Q: What is the target, and where does the binder sit?

A: The target is LppJ, a lipoprotein from Mycobacteriaceae, or possibly one domain of it. The site is a face of beta strands with its bordering loops, which an 81-residue minibinder covers mainly with two helices.

Q: The target sequence is: MFPHHEDPSATRQPPAPIETLSDEDTMKQVVDPARAIVETASLQDVSGGFGFEACNDQGDPPFRGRLEMGFRIPDDTEPEKYFKHIADTMVNQGVGWYDGPPPGKRLFGTVIHTDTVFAVIGQNPVAREDGYVHVLGECRNMADHSGEPSVNVTDKLIKQ

The starting binder is: MQLSKEQQEIVFEKVQEIVDYVKKNVSIKEPRIIIKVYLDGKLIFTVDFKGPKGNNDADFQYKRLAFDLHLKFLEYLERQQ

Here is the predicted structure of the unmutated complex.
Amino acid sequence: MFPHHEDPSATRQPPAPIETLSDEDTMKQVVDPARAIVETASLQDVSGGFGFEACNDQGDPPFRGRLEMGFRIPDDTEPEKYFKHIADTMVNQGVGWYDGPPPGKRLFGTVIHTDTVFAVIGQNPVAREDGYVHVLGECRNMADHSGEPSVNVTDKLIKQ
Amino acid sequence: MQLSKEQQEIVFEKVQEIVDYVKKNVSIKEPRIIIKVYLDGKLIFTVDFKGPKGNNDADFQYKRLAFDLHLKFLEYLERQQ
């Protein structure tokens, strides 16, 4: 007889915002900053894909967005210096990119981060004329994306 | 932090060997390829490679696989610190 008649509108408050992201927002969380990197650093010959990645070894929720993109390294440029140039360009823009991995994370390579994503920049081992960027988001998607194919998002990276 | 030039070349060589093995033995058009990588008989990481819908460009797919493998090697080497 108790609480059933409690005011249900008081208990309909959404959970704290940090608990979930929709599939669409999970994708936008990594695609939008990847497009910003392409535009701000003027990357050339860009192609890319989006997928969901489990944040655990079991392949279960939570998932994060993962953006993978390739680009051309200019011919007369030392790759590691070019990657540092990309990283410095984003950091110096003053819009929320910081040098290095997120607090509490250690990674080899050229890494930059915002409050919500980090990007790893490096040379493609099988196509040395190409660079790559991985942009990785927050572990806030709770749908089961196990086994889902990635999606080609090249047109979202090079078109406004 | 950066790997030494010697470590970077070793990782690049290993990624190339794995990609070459996949080229010879597996269709990259498979919707999902699971690659288990062993060093000295121990499993060091797994790549769960899921192809994009509607994209059949093999060169792009091999570059994507190399991206995944490279990041997995970097993560492994960091754990060994």

What kind of evidence lies behind the comparisons?

A: Every structure and outcome reflects a computed picture of the interface rather than a measurement. Each variant is built on the best design so far and compared with it.

Q: What does L3->F do?

A: Binder L3, in the N-terminal loop, rests against target F108. The replacement is predicted to be harmful. Phenylalanine still touches F108, but binder Q2 loses its hydrogen bond to target T110, perhaps because the ring shifts the loop.

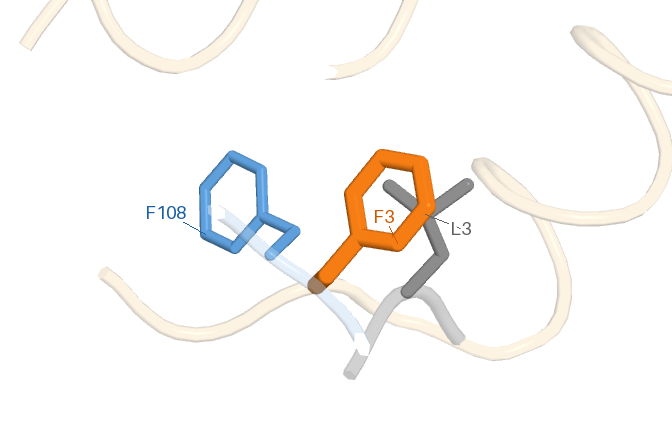
L3->F beside target F108, with the old side chain gray, the new one orange and target residues blue. In every panel, a dashed line is a polar contact in that particular model; only those that persist from model to model count as bonds in the text.

Q: And Q8->G?

A: Q8, in the first helix, only grazes target E80 and Q123. The change is predicted to be neutral. Glycine makes no lasting contact, and new contacts along the second helix bring no evident benefit.

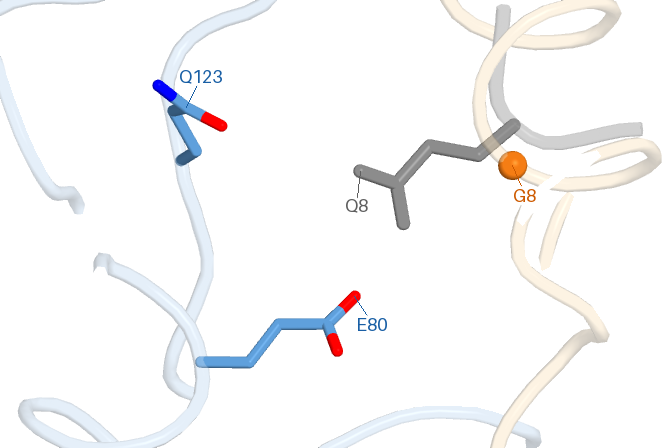
Q8->G with target E80 and Q123.

Q: What about K5->L + F12->V?

A: In the same helix, K5 has no regular partner, while F12 lies against target Q123, P125 and R128. The modelled interaction gets weaker. Valine keeps only P125, and binder E9 loses its salt bridge to R128. Those losses may matter, but either replacement could be responsible.

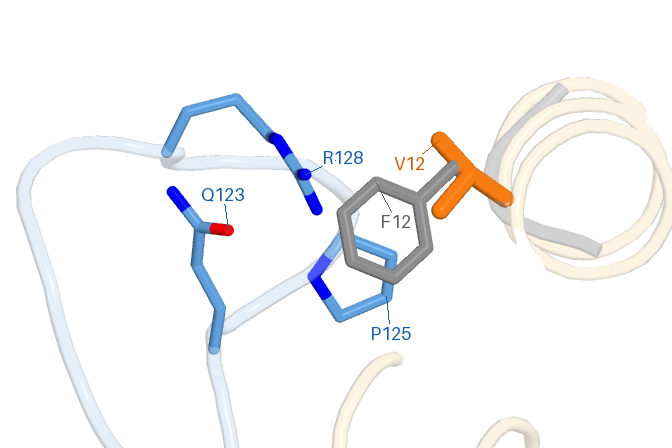
F12->V with target Q123, P125 and R128.

Q: How does R64->Y fare?

A: R64, in the second helix, forms a salt bridge with target E68 and a hydrogen bond to target S150. Replacing it is predicted to be harmless. Tyrosine leans on E68 and hydrogen-bonds to target S47 and the G48 backbone, which may offset the lost charge pair. Arginine stays.

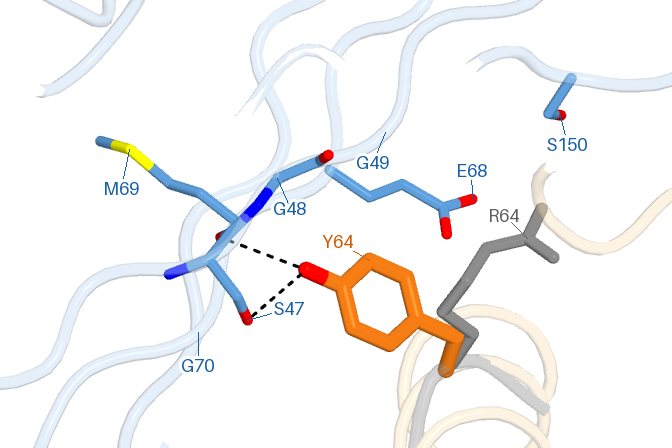
R64->Y with target S47, G48, E68 and S150.

Q: What happens with A66->K?

A: Binder A66 sits in the second helix against target V126. This variant is far less likely to bind, by the model. No reliable bound arrangement emerges, so new contacts cannot be read. A long, charged side chain probably cannot fit where a methyl group meets the target loop.

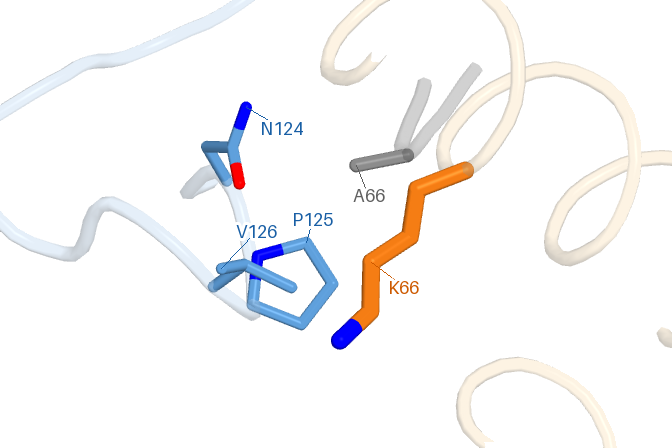
A66->K with target N124, P125 and V126.

Q: And P52->I?

A: P52, in a binder loop, just brushes target S150. The modelled interaction gets stronger, and I52 is carried forward. Isoleucine settles against target V151 and N152. Its branched hydrocarbon may cover this stretch better than proline, outweighing a few contacts lost by binder K50 and F67.

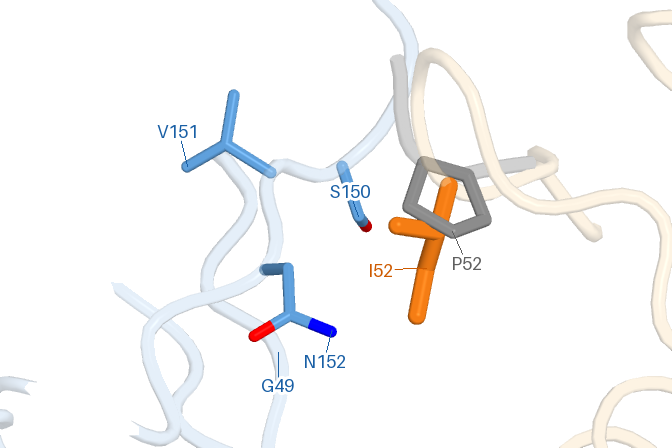
P52->I with target G49, S150, V151 and N152.

Q: What does D68->Q change?

A: D68, in the second helix, pairs with target R66 but also lies near the negatively charged target E68. The replacement is predicted to be beneficial and is kept. Glutamine still touches R66 and hydrogen-bonds to E68. A neutral amide plausibly suits this patch of mixed charge by removing repulsion, even at the cost of a salt bridge.

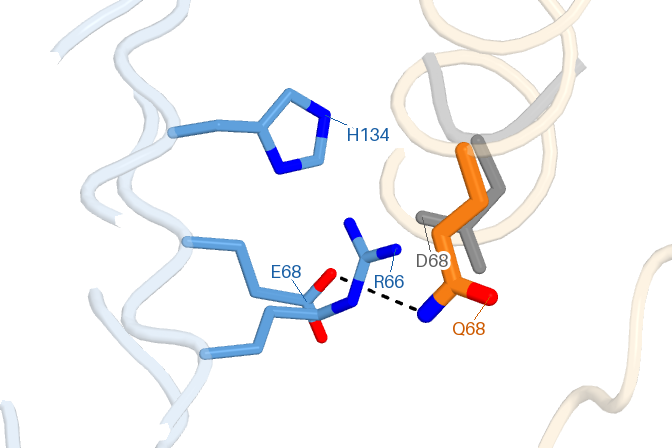
D68->Q with target R66, E68 and H134.

Q: How about L74->F?

A: L74, further along that helix, meets target F108 through packing and a backbone hydrogen bond. The modelled interaction is about the same, so leucine remains. Phenylalanine touches F108 without that bond, and its extra bulk seems to offer no net advantage.

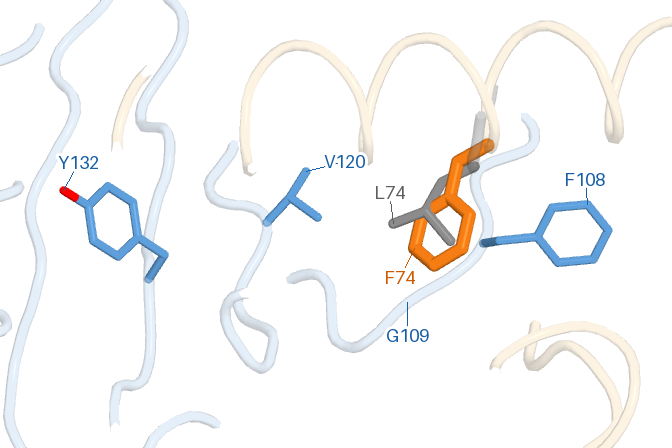
L74->F with target F108, G109, V120 and Y132.

Q: What comes of F67->S + E75->D?

A: Both lie in the second helix. F67 contacts target M69, G70, N124, Y132 and H134, and E75 now has a salt bridge to target K105. The pair outperforms the best design so far in silico, and both are adopted. S67 touches Y132 and hydrogen-bonds to H134, while D75 only skims target R106 and L107. Binder Q68 and L71 gain contacts, so serine may let the helix seat better, though neither replacement can be credited alone.

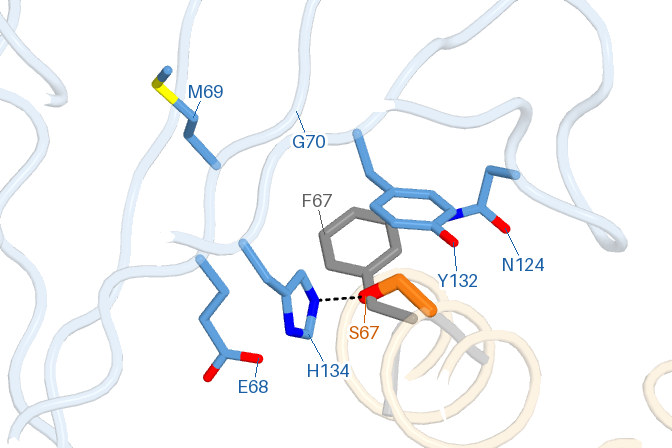
F67->S with target M69, G70, N124, Y132 and H134.

Q: And K5->E + K50->N?

A: Binder K5 now pairs with target E78. K50, on the second strand, hydrogen-bonds to target F52, H145 and S150 and touches G147. The combination is predicted to be neutral. E5 has no stable partner, while N50 keeps the S150 bond and lies along target G147, E148 and P149, possibly making up for the losses.

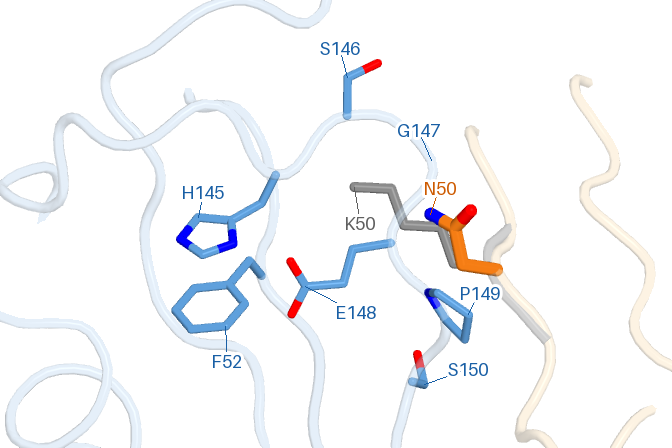
K50->N with target F52 and the loop from H145 to S150.

Q: What about F12->I + F60->T?

A: F12 covers target Q123, P125 and R128, and F60, in the second helix, now rests on target S47 and G48. The variant performs about equally in silico. Isoleucine retains P125 and R128, while threonine loses touch with the target. Neither ring appears essential here.

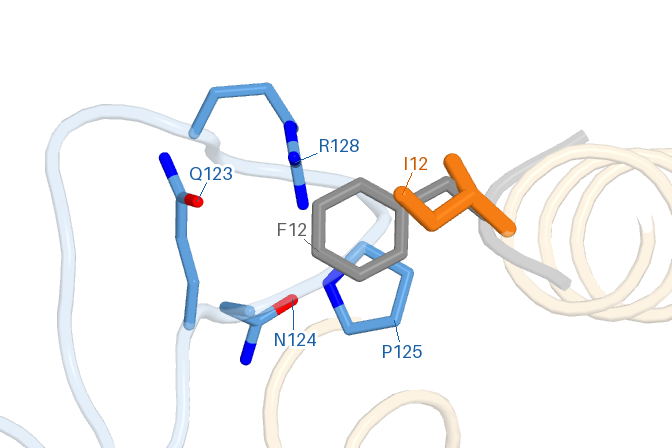
F12->I with target Q123, P125 and R128.

Q: How does Q2->F + D75->V compare?

A: Q2 touches target G109 and hydrogen-bonds to target T110, while D75 hardly reaches target R106 and L107. The pair is predicted to be harmless but brings no gain. F2 keeps only G109, and V75 merely brushes L107, so the added hydrophobic surface probably finds little to cover.

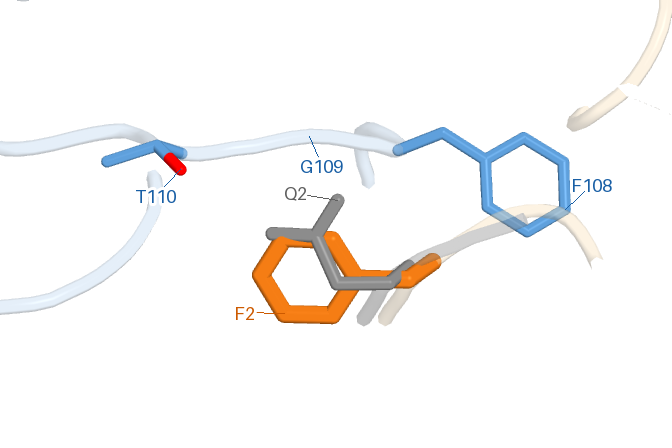
Q2->F with target F108, G109 and T110.

Q: And Q16->Y?

A: Q16, in the first helix, lies against target V126. The modelled interaction changes little. Tyrosine makes only glancing contact with target P125 and V126, suggesting that close packing at this position contributes little.

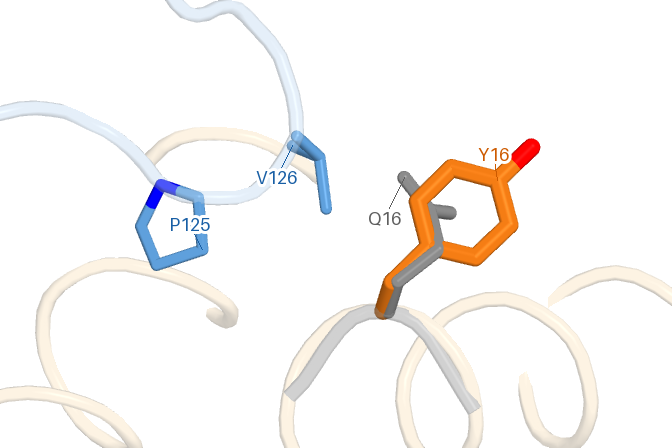
Q16->Y with target P125 and V126.

Q: What does K50->N do alone?

A: Lysine reaches the backbone of target F52 and H145, as well as G147 and S150. The replacement is predicted to be neutral. Asparagine again follows target G147 through S150, and binder R32 gains a hydrogen bond to target S146. This loop seems to accept either arrangement.

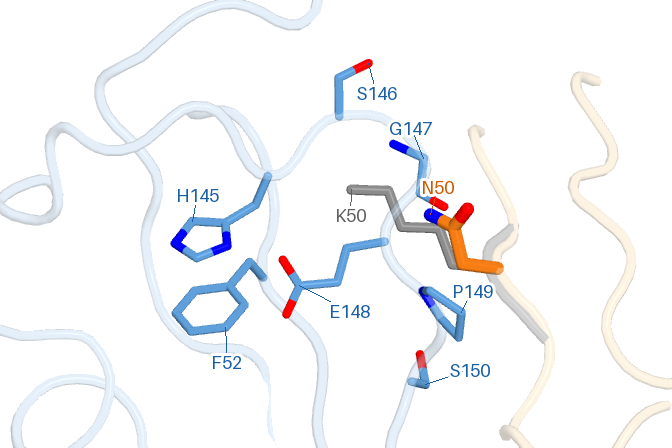
K50->N with target F52, H145, S146, G147, E148, P149 and S150.

Q: What about I52->Y?

A: I52 lies along target S150, V151 and N152. By the model, the variant is about as likely to bind, and isoleucine stays. Tyrosine touches target G49, S150 and N152 and hydrogen-bonds to the G48 backbone, while binder F60 loses its contacts. The gains and losses may cancel.

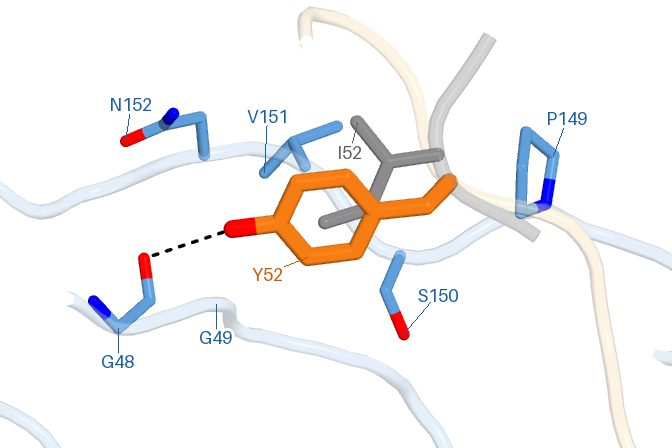
I52->Y with target G48, G49, S150, V151 and N152.

Q: And F12->V by itself?

A: F12 spans target Q123, P125 and R128. This replacement is predicted to be harmless. Valine holds P125 and R128, although binder M1 and Q2 lose contacts. The earlier setback with K5->L + F12->V may therefore reflect K5->L, the combination, or the different design it was made in.

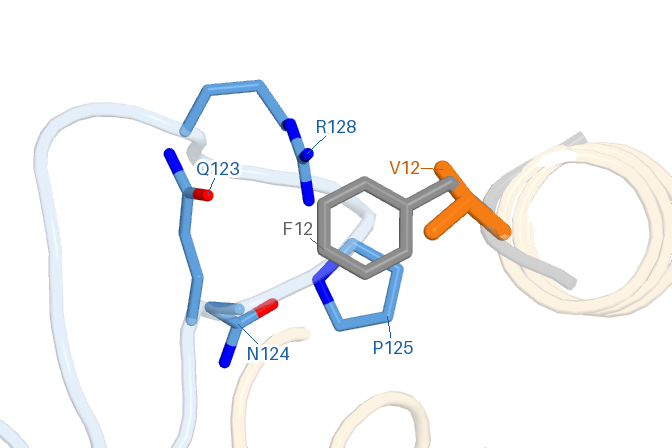
F12->V with target Q123, N124, P125 and R128.

Q: How does A66->W fare?

A: Alanine's methyl group meets target V126. The replacement is predicted to be strongly deleterious. Tryptophan touches target P125 and V126, while binder M1 and Q2 lose contacts. Those same losses are tolerated with F12->V, so they hardly explain the drop. As with lysine, crowding against the target loop is the likelier cause.

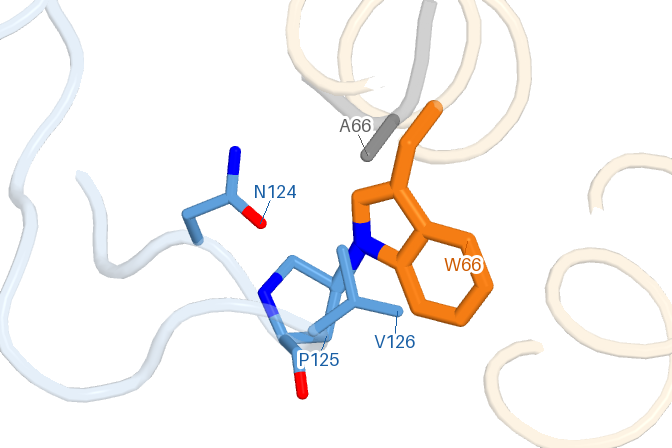
A66->W with target N124, P125 and V126.

Q: What happens with H70->W + L71->F?

A: In the second helix, H70 touches target P125 and hydrogen-bonds to Y132, while L71 nestles among target L107, V120 and H134. The variant underperforms in silico. W70 preserves histidine's contacts, but F71 touches target V120 and L136, and binder S67 and Q68 stop packing against H134. The larger rings may lift the helix off the strands, though their separate effects are unknown.

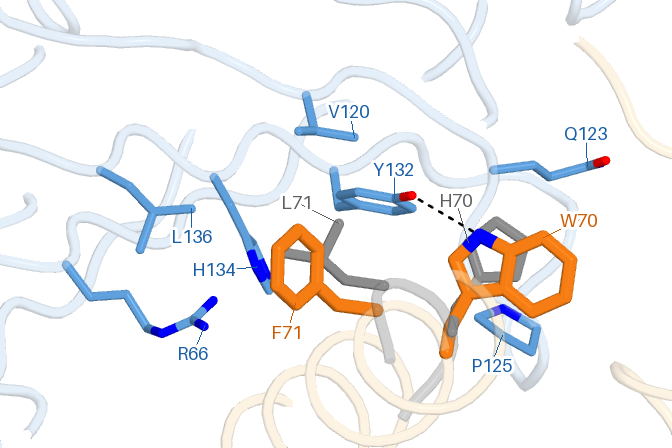
H70->W + L71->F with target V120, P125, Y132, H134 and L136.

Q: Which design is best overall?

A: The one carrying P52->I + F67->S + D68->Q + E75->D. It far outperforms the start in silico, and its interface is predicted with confidence. Its sequence is: MQLSKEQQEIVFEKVQEIVDYVKKNVSIKEPRIIIKVYLDGKLIFTVDFKGIKGNNDADFQYKRLASQLHLKFLDYLERQQ

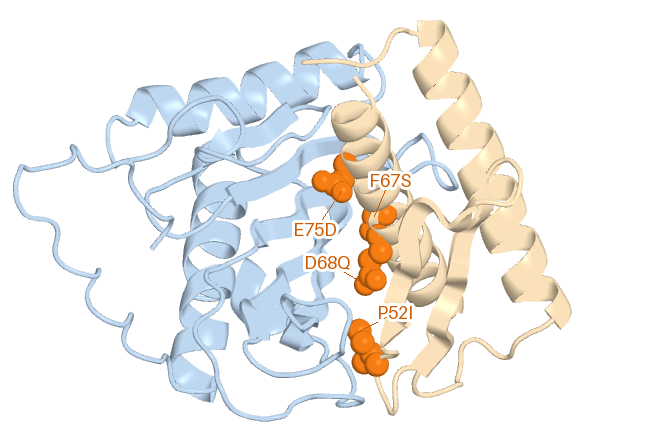
The final complex, with the target pale blue, the binder pale orange and side chains that differ from the start as orange spheres.

Q: What does this target want from a binder?

A: The predictions favor a second helix that fits closely against the target's strands and the loop around P125 and V126. That means a tiny alanine at binder position 66, and a neutral hydrogen-bonding side chain at 68, facing target R66 and E68. Serine at 67, near target H134, is favored at least together with aspartate at 75. Binder H70 and L71 continue this surface, while M1, L3, L74 and L77 gather around target F108. At binder position 52, isoleucine does better than proline against the target loop from S150 to N152, and tyrosine serves about as well.

Binder positions 8, 16, 50, 64 and 74 tolerate the alternatives tried, as does 12 in the final design. The predictions disfavor phenylalanine at 3, an acid at 68, larger rings at 70 and 71 together, and above all a long or bulky side chain at 66.